Researcher: A lone phenylalanine sits among aliphatic and positively charged side chains on the strands of this site. The target is an ArnR1-like winged helix-turn-helix domain-containing protein from Ignicoccus hospitalis, with this sequence: MKDLWLLPLLLCFADDPSSAGELSTCLGLPSSRTKTLIYYARKAGYIKKKENTYELTEKGKELVESFEVVERKGKRLKVKGKDGCFLVFVRKRNVKVLRVPCS

The starting design is a 78-residue minibinder: MTIEELIDALEASVPKPDEDSIDIGVDAMQKMQEEDISDETFDRAYNAMMAVVDKVGDKVDKEMVEAVKAAFIARKNQ

In silico complex, binder last:
Amino acid sequence: MKDLWLLPLLLCFADDPSSAGELSTCLGLPSSRTKTLIYYARKAGYIKKKENTYELTEKGKELVESFEVVERKGKRLKVKGKDGCFLVFVRKRNVKVLRVPCS
Amino acid sequence: MTIEELIDALEASVPKPDEDSIDIGVDAMQKMQEEDISDETFDRAYNAMMAVVDKVGDKVDKEMVEAVKAAFIARKNQ
């Protein structure tokens, strides 16, 4: 469950670098909340800044690849990892994570 | 907030629950999944959460509420 709350941000990256504005649109969060997630993702080494954009590091790609997105509905994800399944909710002020049954 | 503080807040919201009540319940469950807690502590949270779910109606996204409810039920049945 450590750092799983950053997953919605990391899933916004395709093969291309992304601006903070593009990430805000993808997450459905205000700029200030998006910048908070970016800060923590950079600090943890999952993304890096490249000029006016951000891109996944190899560590970030590894985190994304370690989970299978089982279901996505709006701001809610259900993901399966090696240690179980989780619900990840993008809320107004933060991202919440709950362990849930896989079935 | 501590698990006990979150459960107290959740219980206090039962007479007139809203979206914040669901968020409080999710925060409590998240902490209970991270800590060792007694069955009695979980049962307080469970009973409060079920009461909230019954009364919140359509003020909160139904699929989110059902997903959170399922998480509480799954833990209850462990």
């Amino acid at each position: 469950m450590k750092d799983l709350w950053l997953l919605p941000l990391l899933l916004c990256f395709a093969d291309d670098p992304s601006s903070a504005g593009e990430l805000s649109t993808c997450l459905g969060l205000p700029s200030s909340r998006t910048k908070t997630l970016i800060y923590y993702a950079r600090k943890a080494g999952y993304i890096k800044k490249k000029e006016n954009t951000y891109e996944l590091t190899e560590k970030g790609k590894e985190l994304v690849e370690s989970f299978e997105v089982v279901e996505r509905k709006g701001k809610r994800l259900k993901v399966k990892g090696k240690d179980g399944c989780f619900l990840v909710f993008v809320r107004k002020r933060n991202v919440k994570v709950l362990r849930v049954p896989c079935s | 907030m501590t698990i006990e503080e979150l459960i107290d807040a959740l219980e206090a919201s039962v007479p007139k629950p809203d979206e914040d009540s669901i968020d409080i319940g999710v925060d409590a469950m998240q902490k209970m999944q991270e800590e060792d807690i007694s069955d009695e502590t979980f049962d307080r949270a469970y009973n409060a959460m079920m009461a909230v779910v019954d009364k919140v109606g359509d003020k909160v996204d139904k699929e989110m509420v059902e997903a959170v409810k399922a998480a509480f039920i799954a833990r209850k049945n462990q």

How do they meet?

Modeller: The structures and binding effects here are all computed, with nothing measured. Binder helices 2 and 4 lie against the target's strands, covering that phenylalanine, Phe89, and nearby Leu98. Acidic binder residues pair with the target's Lys73, Arg76, Arg91, Lys92 and Lys96, while binder glutamines hydrogen-bond to its backbone.

Researcher: What does Asp23Met do in binder helix 2?

Modeller: It is predicted to be neutral, so the starting design remains the running best. Aspartate forms a salt bridge with target Arg91 and rests against Lys96, whereas methionine lies against Phe89 and Arg91. Binder Glu19 loses its salt bridges, but binder Asp61 gains bridges to target Lys73 and Arg76. The gains may offset the losses.

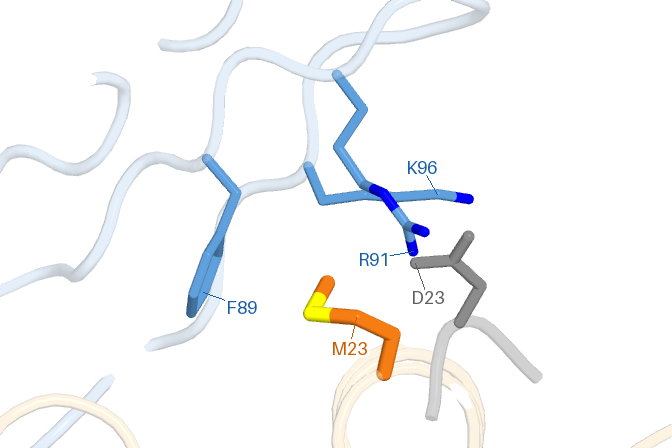
Asp23Met, with the old side chain gray, the new one orange, and target Phe89, Arg91 and Lys96 blue. These views use one predicted model apiece and draw its polar contacts as dashes; only those that persist from model to model count as bonds in the text.

Researcher: And Ala71Val, in helix 4?

Modeller: This swap is predicted to stabilize the complex, and it enters the running best. Alanine only grazes target Leu98 and Val100, while valine settles against Leu98. Its extra methyl groups probably fill space beside this hydrophobic patch.

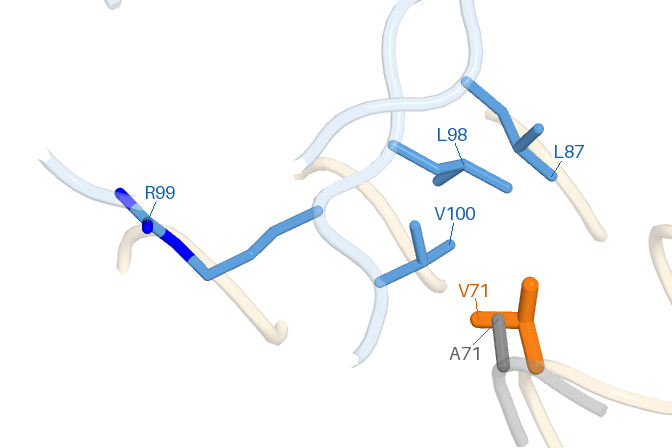
Ala71Val beside target Leu87, Leu98, Arg99 and Val100.

Researcher: How does Val26Phe, in helix 2, fare?

Modeller: It is predicted to be deleterious, and valine stays. Valine contacts target Lys96 and Leu98, and phenylalanine adds Phe89 and Val97 to those. The contacts alone don't explain the decline, though a rigid ring may be awkward to accommodate here.

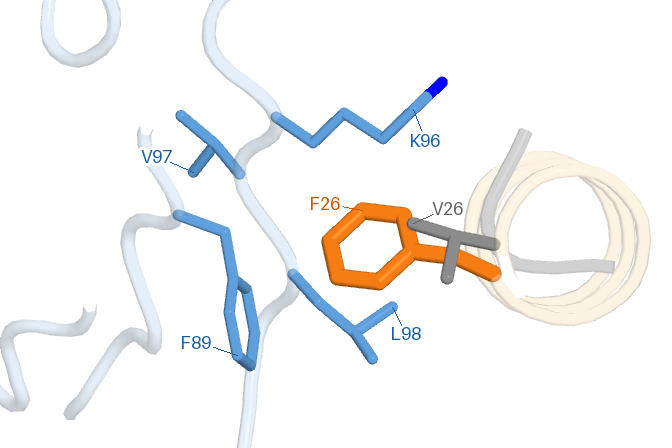
Val26Phe among target Phe89, Lys96, Val97 and Leu98.

Researcher: What about Ala67Gly, in helix 4?

Modeller: The prediction is neutral, so alanine is retained. Its methyl group rests on target Arg76, whereas glycine just brushes Arg76, Leu87 and Phe89. A new backbone hydrogen bond between binder Glu63 and target Arg76 may compensate for the reduced packing.

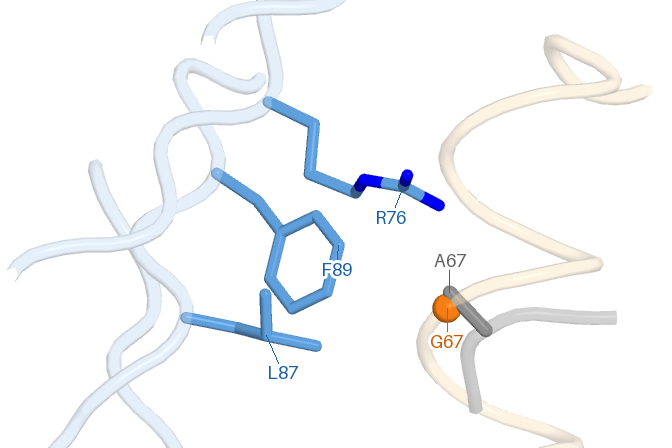
Ala67Gly near target Arg76, Leu87 and Phe89.

Researcher: What happens with Asp23Glu?

Modeller: This candidate is predicted to destabilize the complex and is set aside. Glutamate preserves the salt bridge with target Arg91 but gives up aspartate's contact with Lys96. Since the charge is unchanged, the extra methylene presumably fits less well between them.

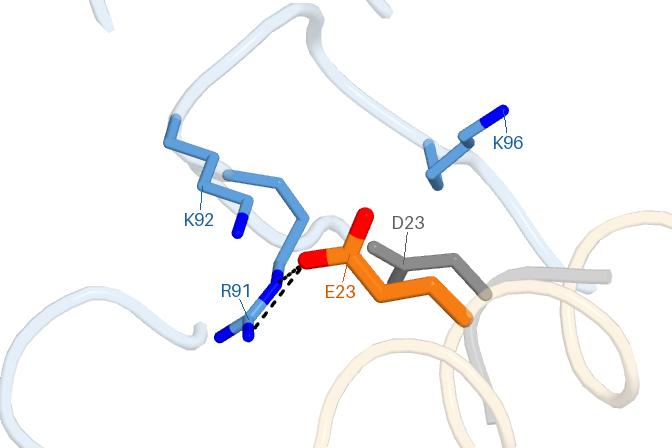
Asp23Glu with target Arg91, Lys92 and Lys96.

Researcher: And Glu19Gln, a turn earlier in helix 2?

Modeller: Predicted stability is essentially unchanged, and the running best keeps glutamate. That residue lies along target Arg91 and forms a salt bridge with it, while glutamine hardly reaches it. The bridge seems dispensable, perhaps because binder Asp23 pairs with the same arginine.

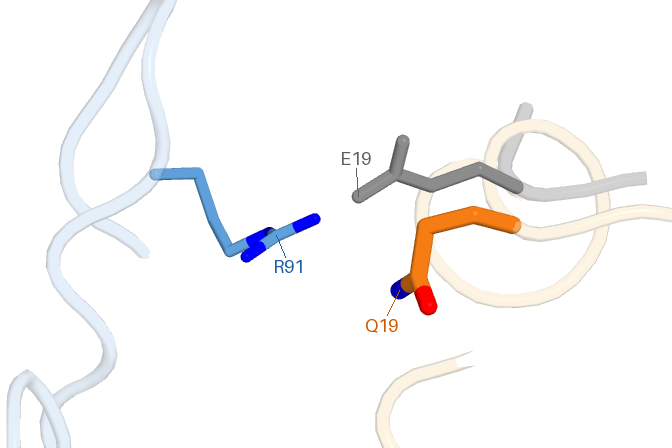
Glu19Gln next to target Arg91.

Researcher: What does Glu19Arg do at that position?

Modeller: It is predicted to be deleterious and is dropped. The salt bridge gives way to a positive charge close to target Arg91. Given that uncharged glutamine is tolerated, repulsion is a likelier cause than the missing bridge.

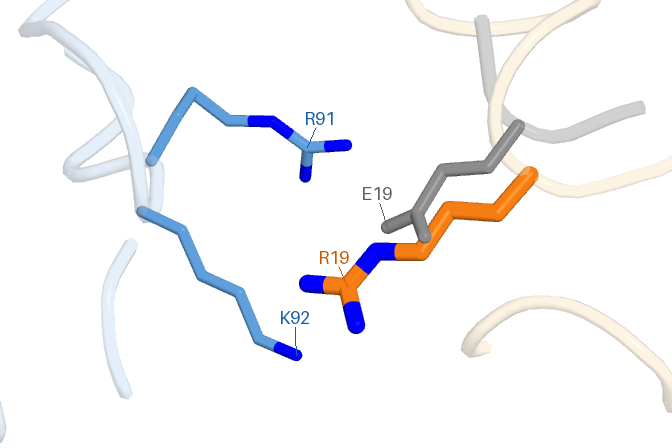
Glu19Arg with target Arg91 and Lys92.

Researcher: How does Asp23Gln compare with the running best?

Modeller: It is predicted to be strongly deleterious, so aspartate stays. Where aspartate engages target Arg91 and Lys96, the glutamine candidate has no reliable placement on the target, leaving its contacts unknown. Possibly it surrenders the charge without supplying the hydrophobic packing that methionine offers.

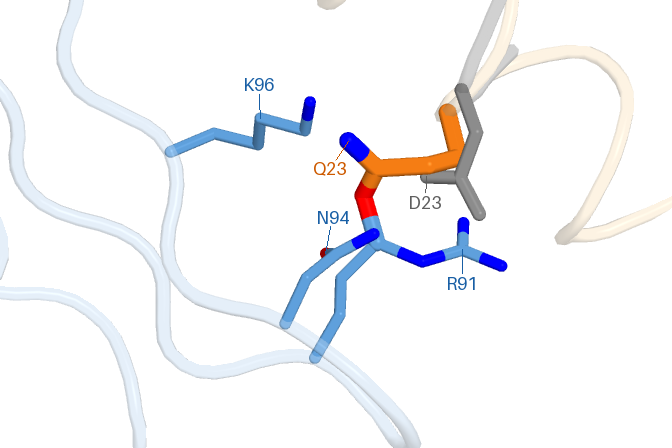
Asp23Gln with target Arg91, Asn94 and Lys96.

Researcher: And Asp27Gln, a turn further along helix 2?

Modeller: The swap is predicted to destabilize the complex greatly and is discarded. Aspartate's salt bridge with target Lys96 dwindles to a glancing contact, and binder Asp23 also loses touch with that lysine. Binder Gln30 gains packing against target Val97, apparently too little to replace the charge pairing.

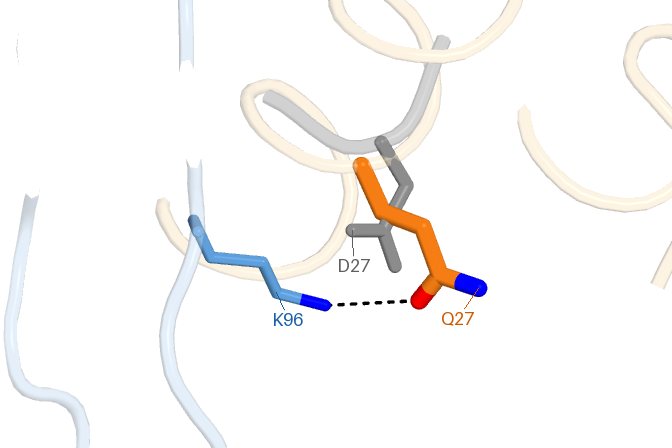
Asp27Gln beside target Lys96.

Researcher: What comes of Asp23Ser?

Modeller: A large destabilization is predicted, and the running best stands. Serine hydrogen-bonds to target Arg91, but aspartate's salt bridge and its contact with target Lys96 are gone. Binder Glu19 loses its bridge to the arginine too. A small polar group seems a poor substitute for either charge or extended packing.

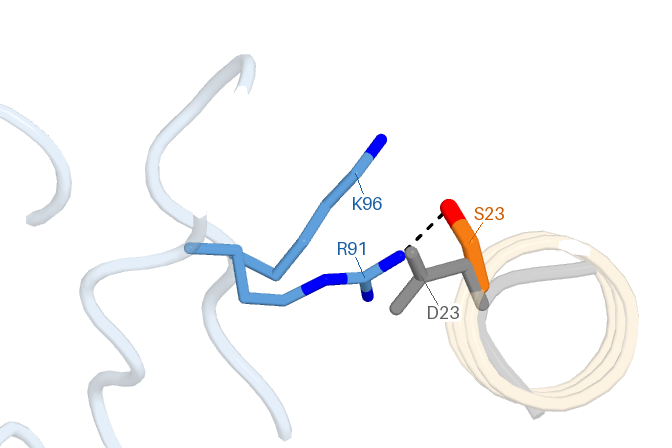
Asp23Ser near target Arg91 and Lys96.

Researcher: Back in helix 4, what about Val71Ser?

Modeller: It is predicted to be deleterious, so valine carries on. Serine still touches target Leu98 and adds a hydrogen bond to the backbone of Arg99. Elsewhere, binder Asp20 pairs with target Lys92, and binder Asp23 shifts its packing from target Lys96 to Arg91 and Lys92. Valine's nonpolar surface is probably worth more here than a hydrogen bond, whose hydroxyl must first shed water.

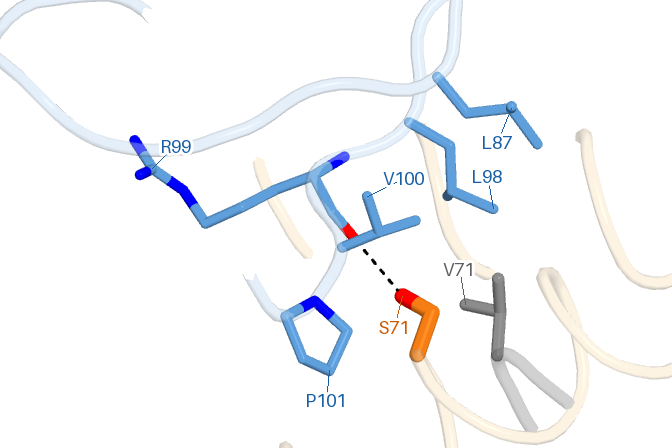
Val71Ser among target Leu87, Leu98, Arg99, Val100 and Pro101.

Researcher: What does Val60Glu do in the same helix?

Modeller: It is predicted to be beneficial and joins Ala71Val in the running best. Valine has no consistent partner, whereas glutamate lies against target Lys73 and makes a backbone hydrogen bond with Arg76. The binder repositions, pairing its Asp20 with target Lys92 and its Asp61 with target Arg76. Binder Val26 trades target Leu98 for Phe89, and some packing on target Lys96 and Arg91 is lost. A long polar side chain plausibly suits this basic patch, although the wider rearrangement may contribute.

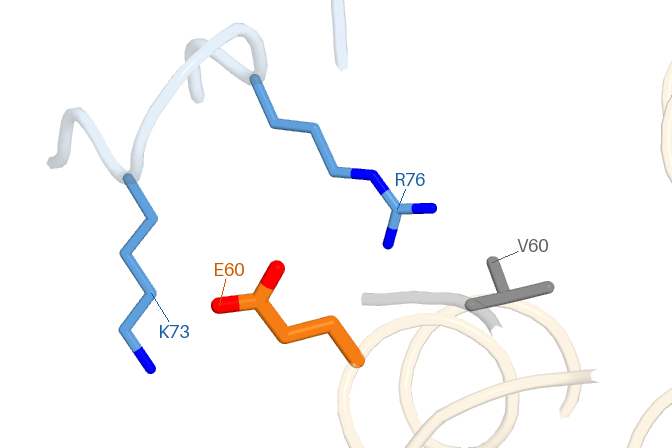
Val60Glu with target Lys73 and Arg76, the old binder superimposed on the new pose.

Researcher: And Glu60Gln from there?

Modeller: That is predicted to be neutral, and glutamate remains. Glutamine reproduces both the contact with target Lys73 and the backbone hydrogen bond with Arg76. This suggests that length and polarity matter more than the negative charge itself.

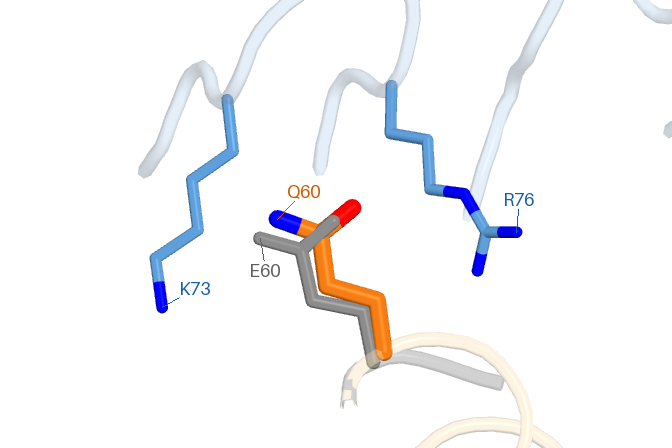
Glu60Gln beside target Lys73 and Arg76.

Researcher: How about Glu60Phe?

Modeller: Phenylalanine is predicted to destabilize the complex and is not adopted. It loses glutamate's contacts with target Lys73 and Arg76 and finds no lasting replacement. The binder moves, undoing the salt bridges of its Asp20 and Asp61 and parting its Val26 from target Phe89, though some earlier packing returns. The ring seems unable to support the arrangement that the polar residues allow.

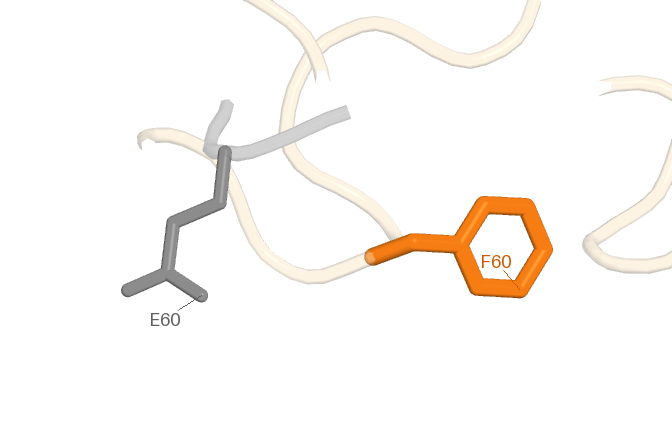
Glu60Phe, with the old binder superimposed on the new pose and no target residue near enough to draw.

Researcher: What is the effect of Val68Leu, also in helix 4?

Modeller: It is predicted to be severely deleterious, so valine is kept. Both side chains touch target Leu98, but the pose changes. Binder Val26 leaves target Phe89, binder Gln33 leaves target Leu98, and salt bridges reshuffle. Leucine may be too long for this spot, displacing the binder despite its similar chemistry.

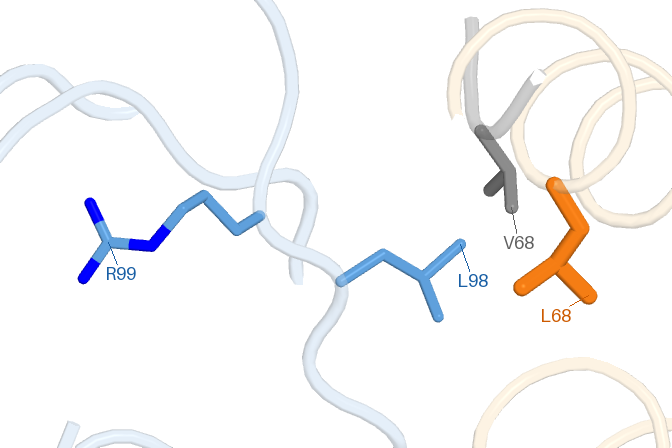
Val68Leu with target Leu98 and Arg99.

Researcher: And Gln33Tyr, in helix 2?

Modeller: This candidate is predicted to destabilize the complex sharply and goes no further. Glutamine lies against target Leu98 and Arg99 and hydrogen-bonds to the latter's backbone. Tyrosine yields no trustworthy bound arrangement, so I can only infer that its bulky ring cannot replace the slender amide along that strand.

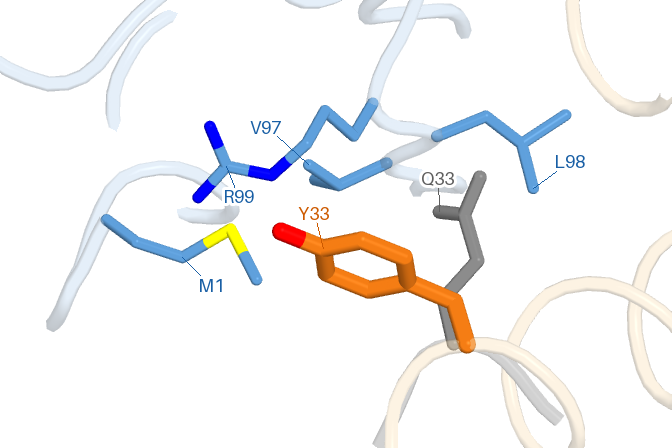
Gln33Tyr overlaid on the earlier design's pose, with target Met1, Val97, Leu98 and Arg99.

Researcher: What does Val26Leu do?

Modeller: Leucine is predicted to stabilize the complex, and the running best takes it on. It retains valine's contacts with target Phe89 and Lys96 and also reaches Arg91. Binder Asp23 regains target Lys96 and binder Glu60 forms a salt bridge with target Lys73, while binder Asp20 loses its bridge. Leucine may add reach with less bulk than phenylalanine, although that swap belongs to an earlier pose.

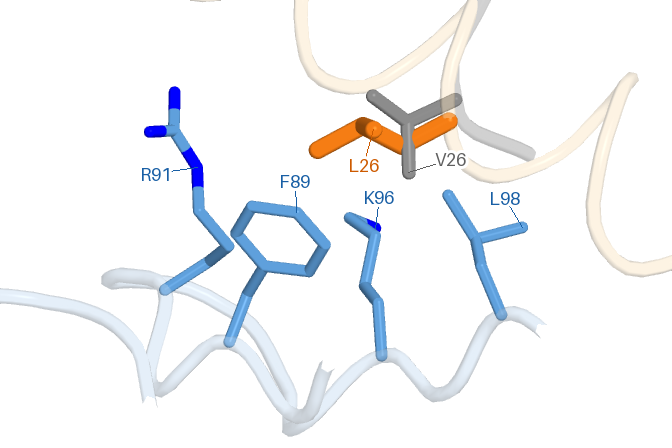
Val26Leu among target Phe89, Arg91, Lys96 and Leu98.

Researcher: And Glu60Met?

Modeller: It is predicted to be highly deleterious, leaving the running best unchanged. Glutamate's packing and salt bridge with target Lys73 disappear, as does its backbone hydrogen bond with Arg76, and methionine makes no persistent contact. Despite some new packing elsewhere, binder Leu26 loses target Phe89, and binder Met64 loses target Leu87 and Leu98. Length without a polar tip appears insufficient here.

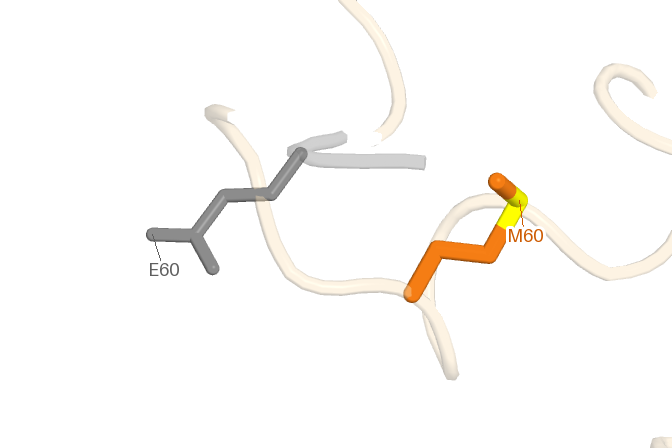
Glu60Met, with the old binder overlaid on the new pose and no target residue within drawing range.

Researcher: Which design is best overall?

Modeller: Val26Leu + Val60Glu + Ala71Val, which is predicted to be far more favorable than the start and has a confidently modelled interface. Its sequence is: MTIEELIDALEASVPKPDEDSIDIGLDAMQKMQEEDISDETFDRAYNAMMAVVDKVGDKEDKEMVEAVKAVFIARKNQ

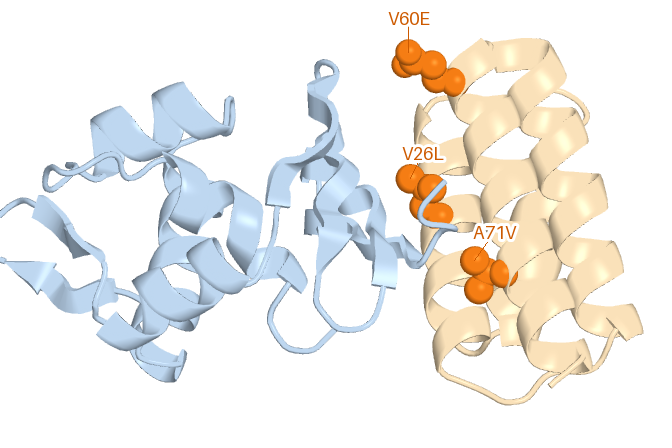
The whole final complex, with the target pale blue, the binder pale orange and the side chains that differ from the start as orange spheres.

Researcher: So what does this target want from a binder?

Modeller: The predictions favor closely fitted aliphatic side chains over its hydrophobic patch. Binder Leu26 and Met64 cover target Phe89, binder Met64 and Val68 meet target Leu98, and binder Val71 ends up against target Arg99, Val100 and Pro101.

Around these, they favor polar partners: binder Asp23 for target Arg91, binder Asp27 for target Lys96, and glutamate or glutamine at binder position 60 for target Lys73 and Arg76. Binder Gln30 and Gln33 hydrogen-bond to the target's backbone. No swap tests binder Gln30 or Met64, so their roles rest on modelled contacts alone.

In the binder, the predictions tolerate glutamine at 19, methionine at 23 and glycine at 67. They disfavor arginine at 19, glutamate, glutamine or serine at 23, glutamine at 27, and serine at 71. They also argue against hydrophobic residues at 60, aromatic rings at 26 and 33, and even the modest enlargement to leucine at 68.